Our target was a dehydratase from Actinomycetes, possibly a single domain of the enzyme. Its site combined a beta strand with neighboring helices and loops.

Target sequence: MTDVHELAAALREHLGARGETATTEVERGALRSFARATGDPHPVHHGDVAPPTYVAALRAPLPDLPRPAEPFRSHLHTDDEIVLHQPIRAGDVLETVAELTDVFVKEGRVGPMLFTQVTFTTTRDGEPVSTVAWTEVEHA

Starting minibinder, 82 residues: SDADYIVKTIRQRGNRIKIKRDYYPEDSPEGKKAKKLYDEAVKKGKKVNDASELPLPPGLEDYQNVVIRGENLQIIILKKKR

A model of the two together, with the target as the first chain:
Amino acid sequence: MTDVHELAAALREHLGARGETATTEVERGALRSFARATGDPHPVHHGDVAPPTYVAALRAPLPDLPRPAEPFRSHLHTDDEIVLHQPIRAGDVLETVAELTDVFVKEGRVGPMLFTQVTFTTTRDGEPVSTVAWTEVEHA
Amino acid sequence: SDADYIVKTIRQRGNRIKIKRDYYPEDSPEGKKAKKLYDEAVKKGKKVNDASELPLPPGLEDYQNVVIRGENLQIIILKKKR
Repeated sequence: MTDVHELAAALREHLGARGETATTEVERGALRSFARATGDPHPVHHGDVAPPTYVAALRAPLPDLPRPAEPFRSHLHTDDEIVLHQPIRAGDVLETVAELTDVFVKEGRVGPMLFTQVTFTTTRDGEPVSTVAWTEVEHA
Repeated sequence: SDADYIVKTIRQRGNRIKIKRDYYPEDSPEGKKAKKLYDEAVKKGKKVNDASELPLPPGLEDYQNVVIRGENLQIIILKKKR
């Protein structure tokens, strides 16, 4: 059984680690489904232009990282911080890379809580499109 | 997630968007507030969406949601299905 503080220390040694590049071809049907499911009221987002929050769906494999001896009992996605540089349209071919960018522990009523931030950077033809800093919280 | 309610807040300022997800049991003060807001929105005719159609995050297939606010601040309340 892994001590949360020991795991956090091990993870900090991997700050900046990057996973493999993932490629996404943006499909018009996927953009329309996203807009419907999120209740987006803007007509342009029900066509060929991605709603601003669509970038949170662009994922890539995590790098190999230290793991707890047993899976955490609780695992919650709590925050996204998004920076948009360019609009996304149906037909775009995007490349996304995940990077471990922060690790810290906070003490809570249920015991120590592990916070990890993975940042997904997305480009199109090498040019910046977006970043999404994805924060998750885990505890035993 | 075991939460009875998830409150998703989306705020956009320029090219920056912050999304926060808060997870509440129904018997918590925050869960009771979420329940009240959810029920009031449904009574006012807001559309209920199946969260399983959302691309992110995984594990929401057991929730339904309503969207309460628009424009620069959007609040989405996800209620766990029975």

The target's strand ran from Leu76 to Leu84, with Pro52 and Thr53 nearby, while Ser33 to Pro41 formed a helix and loop. A script mutated the binder, always starting from the best design so far, the incumbent. All structures and outcomes were predicted by a model, so experiments might tell a different story.

## Variant 1

We began with Ser1Pro, which performed about like the starting design in silico. Serine had only grazed the target's Leu76, and proline made no lasting contact, so there was probably little to lose. The starting design remained the incumbent.

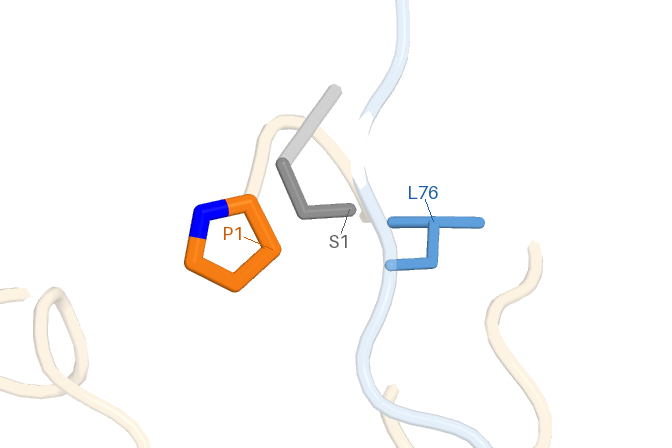
Ser1Pro near target Leu76, with the old side chain gray, the new one orange and the target blue. Each close-up shows one of several predicted models, with close polar atoms joined by dashes; the discussion ignores those that don't recur across predictions.

## Variant 2

With Arg16Tyr, the calculation had no real preference. Either side chain rested against the target's Val83, suggesting that this contact needed no positive charge. Arginine stayed.

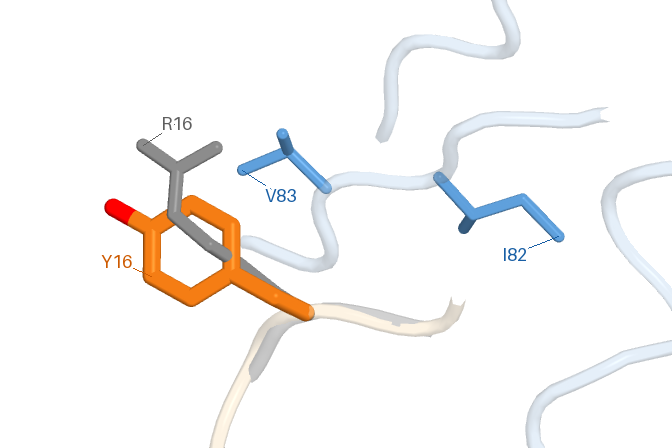
Arg16Tyr beside target Ile82 and Val83.

## Variant 3

Ile17Ala+Leu54Asn+Asn65Asp underperformed badly in silico and was dropped. The binder could no longer be placed reliably. Its Ile17 had nestled among target Pro52, Thr53, Ile82 and Leu84, and its Leu54 against target Ala37 and Thr38. Stripping away that hydrophobic surface was a plausible cause, though no mutation was isolated.

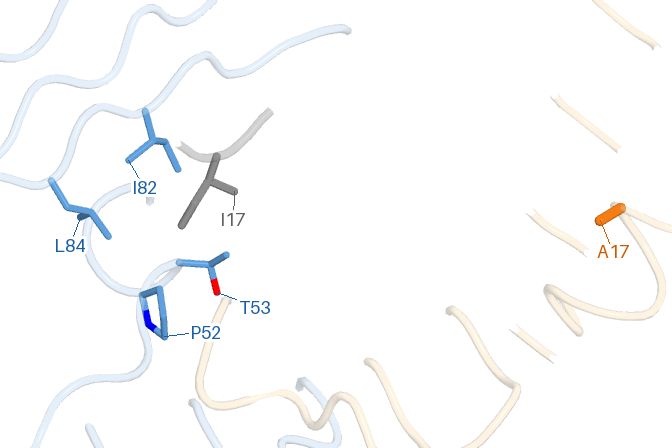
Ile17Ala, overlaid on the earlier pose, with target Pro52, Thr53, Ile82 and Leu84.

## Variant 4

The calculation favored Arg21Tyr, which became the incumbent. Tyrosine gave up arginine's salt bridge to target Asp80 and hydrogen bond to His77, but kept the packing against target His77 and Thr78 and the backbone bond to Thr78. Perhaps a rigid ring suited this stretch better than a flexible chain. New contacts from binder Asn49 and Pro58 to target Ala37 and Trp134, respectively, may also have helped.

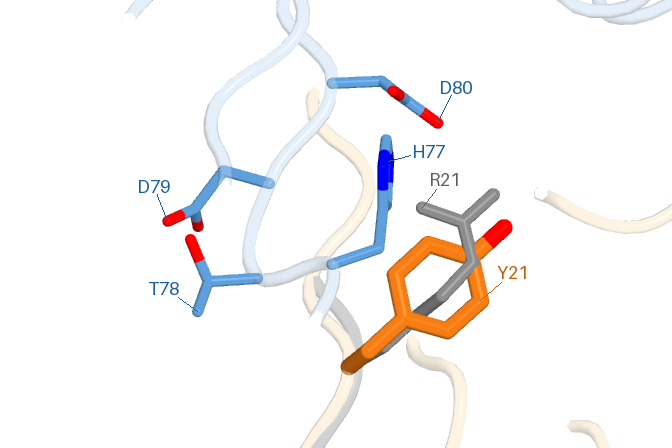
Arg21Tyr along target His77 to Asp80.

## Variant 5

Asn15Leu+Tyr21Arg was strongly disfavored by the calculation, yielded no dependable complex, and was discarded. Notice that restoring arginine simply left the starting design with Leu15, which pointed to leucine as the main problem. The binder's Asn15 had hydrogen-bonded to the backbone of target Leu84, something a leucine side chain cannot do.

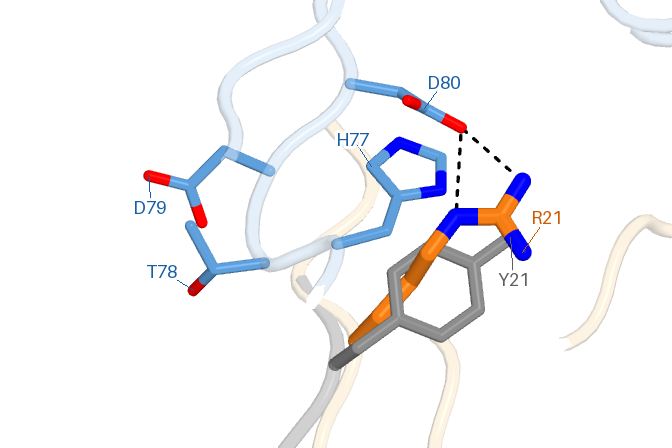
Tyr21Arg along target His77 to Asp80.

## Variant 6

Arg13Lys+Ser52Glu+Asn65Tyr outperformed the incumbent in silico, and all three mutations were carried forward. Binder positions 13 and 52 had no stable target contact before or after. Tyr65, however, reached the backbone of target Ala37 with a hydrogen bond that the shorter asparagine had not made. That made it the likeliest contributor, although it was never tested alone.

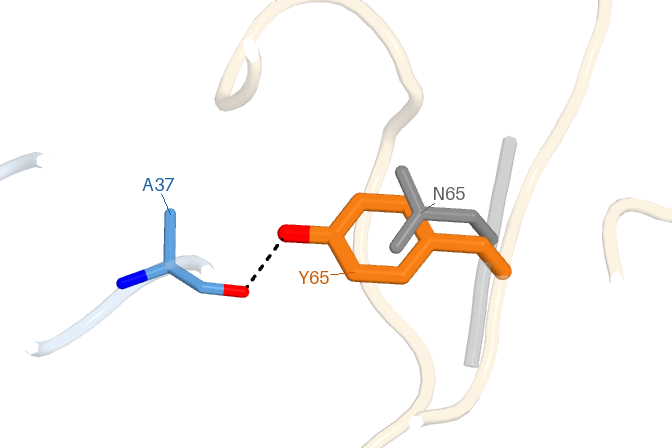
Asn65Tyr beside target Ala37.

## Variant 7

Next came Gln12Met+Ile19Lys+Arg69Tyr, which underperformed in silico and was set aside. Met12 lost glutamine's faint contacts. Lys19 kept the backbone bond to target Asp80 but brought a charge up against target Thr53 and Ile82. Tyr69 lay along the target's loop, giving up arginine's salt bridge to Asp40 and hydrogen bond to Gly39 there. Either change in charge could have been costly.

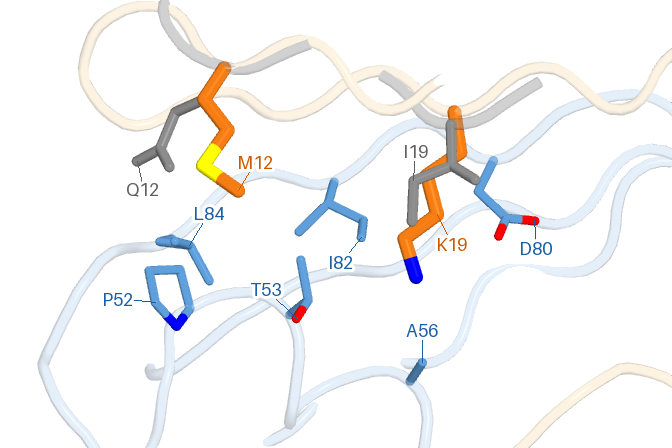
Ile19Lys and Gln12Met with target Pro52, Thr53, Asp80, Ile82 and Leu84.

## Variant 8

The calculation heavily disfavored Asn15Tyr+Arg69Met, so the incumbent stood. Tyr15 touched target Pro52 and kept its backbone pairing with target Leu84, but lost asparagine's additional hydrogen bond there. Met69 let go of the target's Thr38 to Pro41 altogether, and binder Tyr65, Val67 and Gln74 also lost contacts. Polar anchors seemed to have loosened in both regions at once.

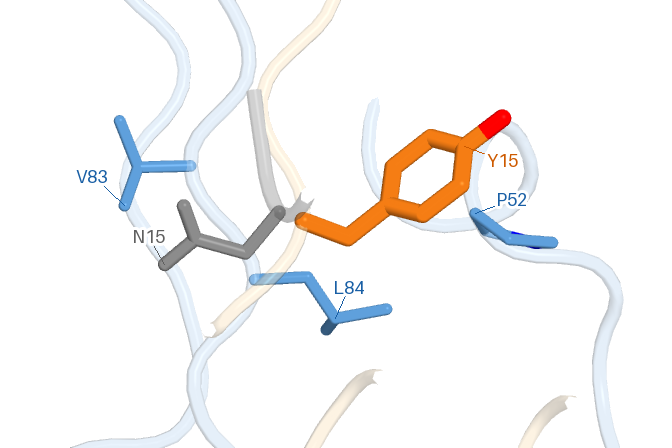
Asn15Tyr with target Pro52, Val83 and Leu84.

## Variant 9

Asn15Gln+Tyr21Met+Leu56Ala underperformed the incumbent in silico and was not kept. Met21 preserved tyrosine's contacts, but Gln15, just a methylene longer than asparagine, missed the additional bond to target Leu84. Ala56 lost a backbone hydrogen bond to target Arg59. Length may therefore have mattered at position 15, though the effects could not be separated.

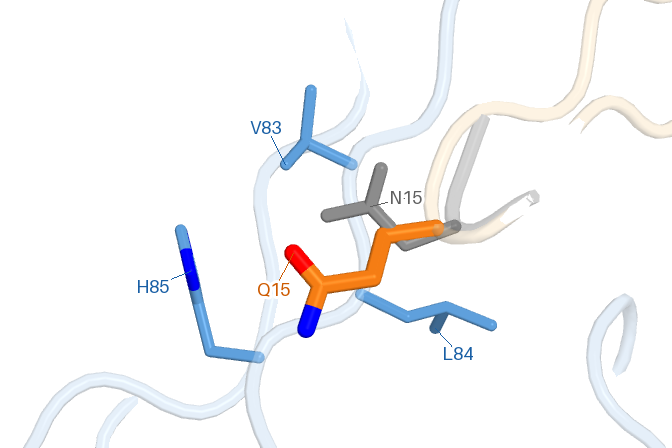
Asn15Gln beside target Val83, Leu84 and His85.

## Variant 10

Lys20Arg+Pro57Leu+Arg69Gln came out about level in silico, leaving the incumbent in place. Position 20 stayed peripheral, and Leu57 eased away from target His77. Gln69 still touched target Pro41 but lost arginine's polar contacts. Either those were dispensable, or something compensated, perhaps a new hydrogen bond from binder Tyr21 to target Asp80.

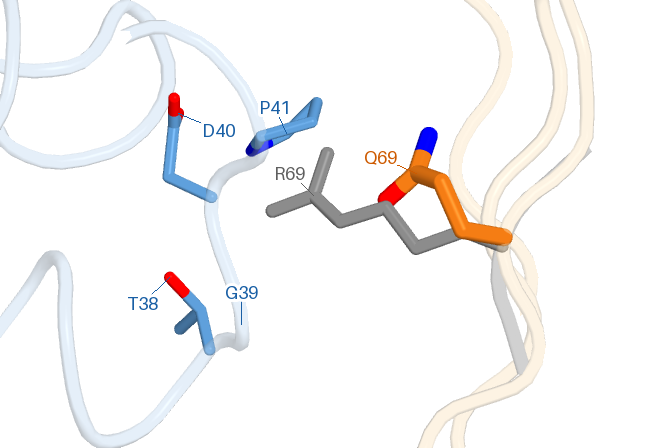
Arg69Gln beside target Thr38 to Pro41.

## Variant 11

Gln12Met+Ile17Asp+Ile19Asn was disfavored by a wide margin in the calculation and abandoned. With no trustworthy pose, we had only the old contacts to reason from. Both isoleucines had lined the target's strand, and aspartate at 17 would have pushed a charge toward target Pro52, Ile82 and Leu84, probably a poor match for that nonpolar patch.

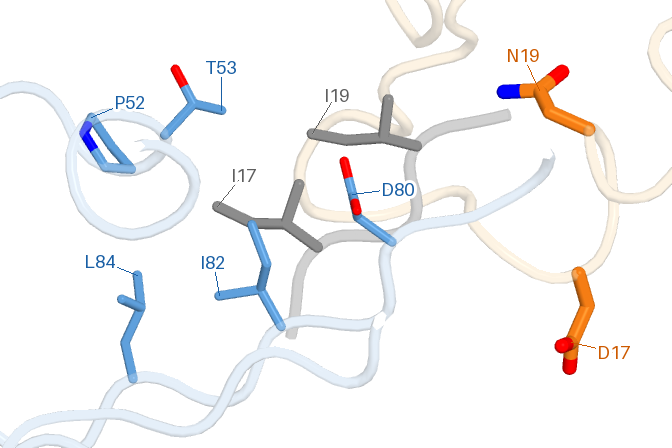
Ile17Asp and Ile19Asn, overlaid on the earlier pose, with target Pro52, Thr53, Asp80, Ile82 and Leu84.

## Variant 12

In silico, Leu54Tyr+Val67His underperformed, and the incumbent held. Tyr54 added contact with target Phe34, and His67 added hydrogen bonds to the target backbone at Ala37 and Thr38. Meanwhile, binder Gln74 lost its bond to that same Thr38, and binder Pro55 left target Ala57. The larger side chains may have displaced their neighbors, but the contacts gave no clear explanation.

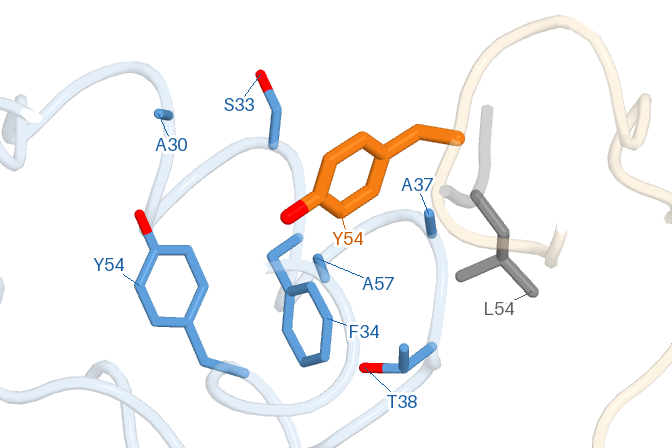
Leu54Tyr with target Ser33, Phe34, Ala37 and Thr38.

## Variant 13

Gln12Arg+Pro57Glu was favored by the calculation, and both mutations entered the incumbent. Where glutamine had only brushed target Pro52, arginine settled against it, presumably using its long aliphatic stem. Glu57 gave up proline's contact with target His77, while binder Leu54, Tyr65 and Arg69 gained packing against target Arg36, Ala37 and Gly39, respectively. The benefit could have come from either mutation.

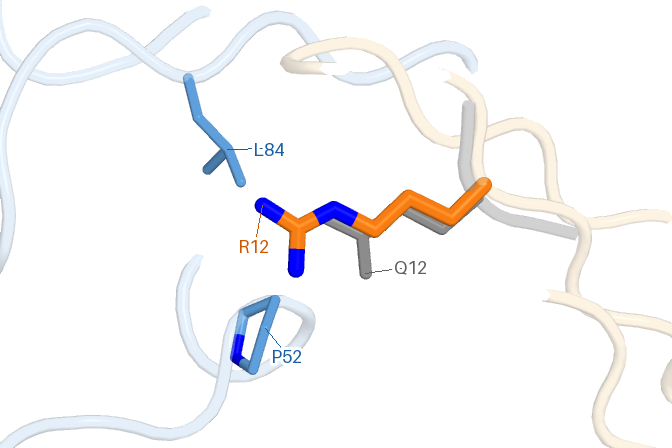
Gln12Arg near target Pro52 and Leu84.

## Variant 14

Tyr23Phe underperformed in silico, so tyrosine stayed. Here we had an unusually clean comparison. The ring still lay against target Leu76 and His77, and only the hydrogen bond to the His77 backbone disappeared. The tyrosine hydroxyl thus appeared to earn its place.

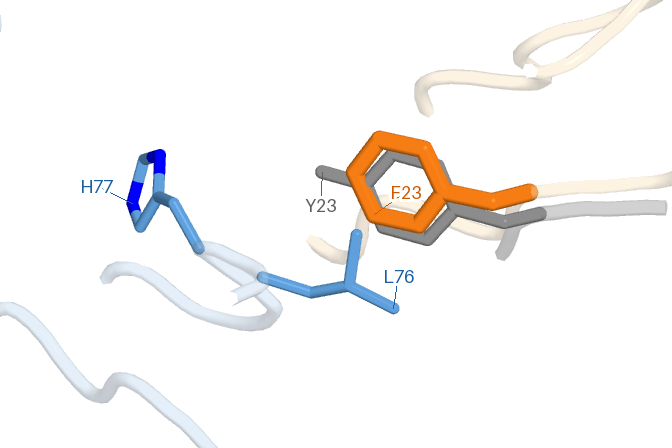
Tyr23Phe against target Leu76 and His77.

## Variant 15

The calculation sharply disfavored Ile19Pro, and it went no further. Proline retained a backbone bond with target Asp80 and even added contact with target Ile82. However, binder Tyr21 lost its backbone pairing with target Thr78, and binder Tyr65 its bond to target Ala37. With a constrained ring and no amide hydrogen, proline probably distorted the pairing strand.

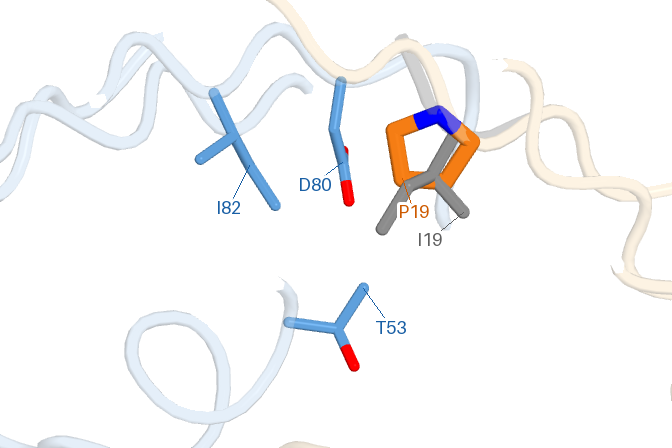
Ile19Pro with target Thr53, Asp80 and Ile82.

## Variant 16

Arg12Leu+Asn49Ile roughly matched the incumbent in silico and was not adopted. Leucine leaned on target Pro52 as arginine had, while Ile49 only skimmed target Ala37. This suggested that packing mattered more than charge at position 12.

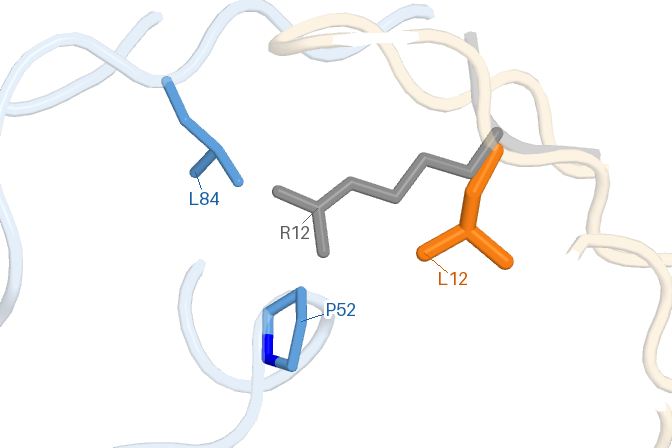
Arg12Leu near target Pro52 and Leu84.

## Variant 17

Asn15Leu+Ile17Arg greatly underperformed in silico and was rejected. Both positions kept their backbone pairing, but Leu15 lost the packing and additional hydrogen bond at target Leu84. Arg17 lost touch with target Thr53 and placed a charged side chain against target Pro52 and Ile82. Backbone pairing alone was apparently not enough.

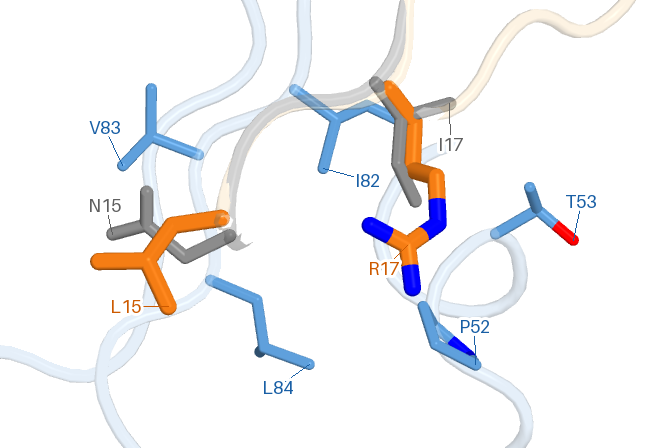
Ile17Arg and Asn15Leu with target Pro52, Thr53 and Ile82 to Leu84.

## The design and its lessons

The best design overall was variant 13, which far outperformed the start in silico. It carried Gln12Arg+Arg13Lys+Arg21Tyr+Ser52Glu+Pro57Glu+Asn65Tyr, and its interface was predicted with confidence.

Final sequence: SDADYIVKTIRRKGNRIKIKYDYYPEDSPEGKKAKKLYDEAVKKGKKVNDAEELPLEPGLEDYQYVVIRGENLQIIILKKKR

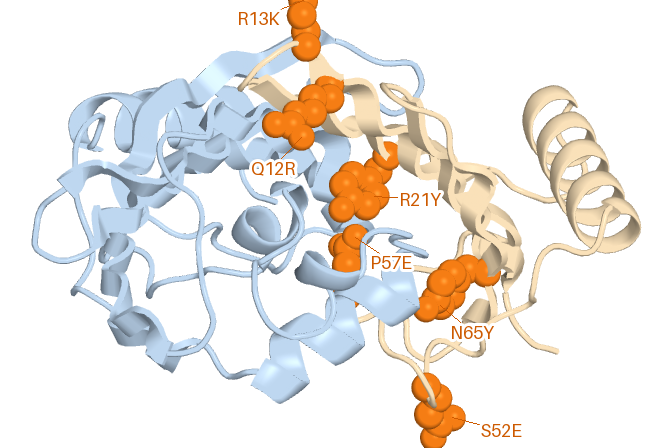
The final complex, with the target pale blue, the binder pale orange and side chains that differ from the start as orange spheres.

So what did this target want? The predictions favored a binder strand whose positions 15, 17, 19 and 21 paired with the target backbone at Leu84, Ile82, Asp80 and Thr78. Along the binder, they preferred asparagine at 15 for its additional hydrogen bond, isoleucine at 17 and 19, tyrosine at 21, and tyrosine with its hydroxyl at 23. Either arginine or leucine at 12 could cover target Pro52. Against the target's helix and loop, the favored design presented Leu54, Tyr65, Val67 and Arg69, mixing packing with hydrogen bonds to the backbone, although glutamine at 69 was tolerated.

The predictions argued directly against proline at binder position 19 and phenylalanine at 23. From combined mutations, and so less certainly, they also argued against replacing Asn15, shrinking or charging position 17, making 19 polar, and enlarging 54 and 67 together.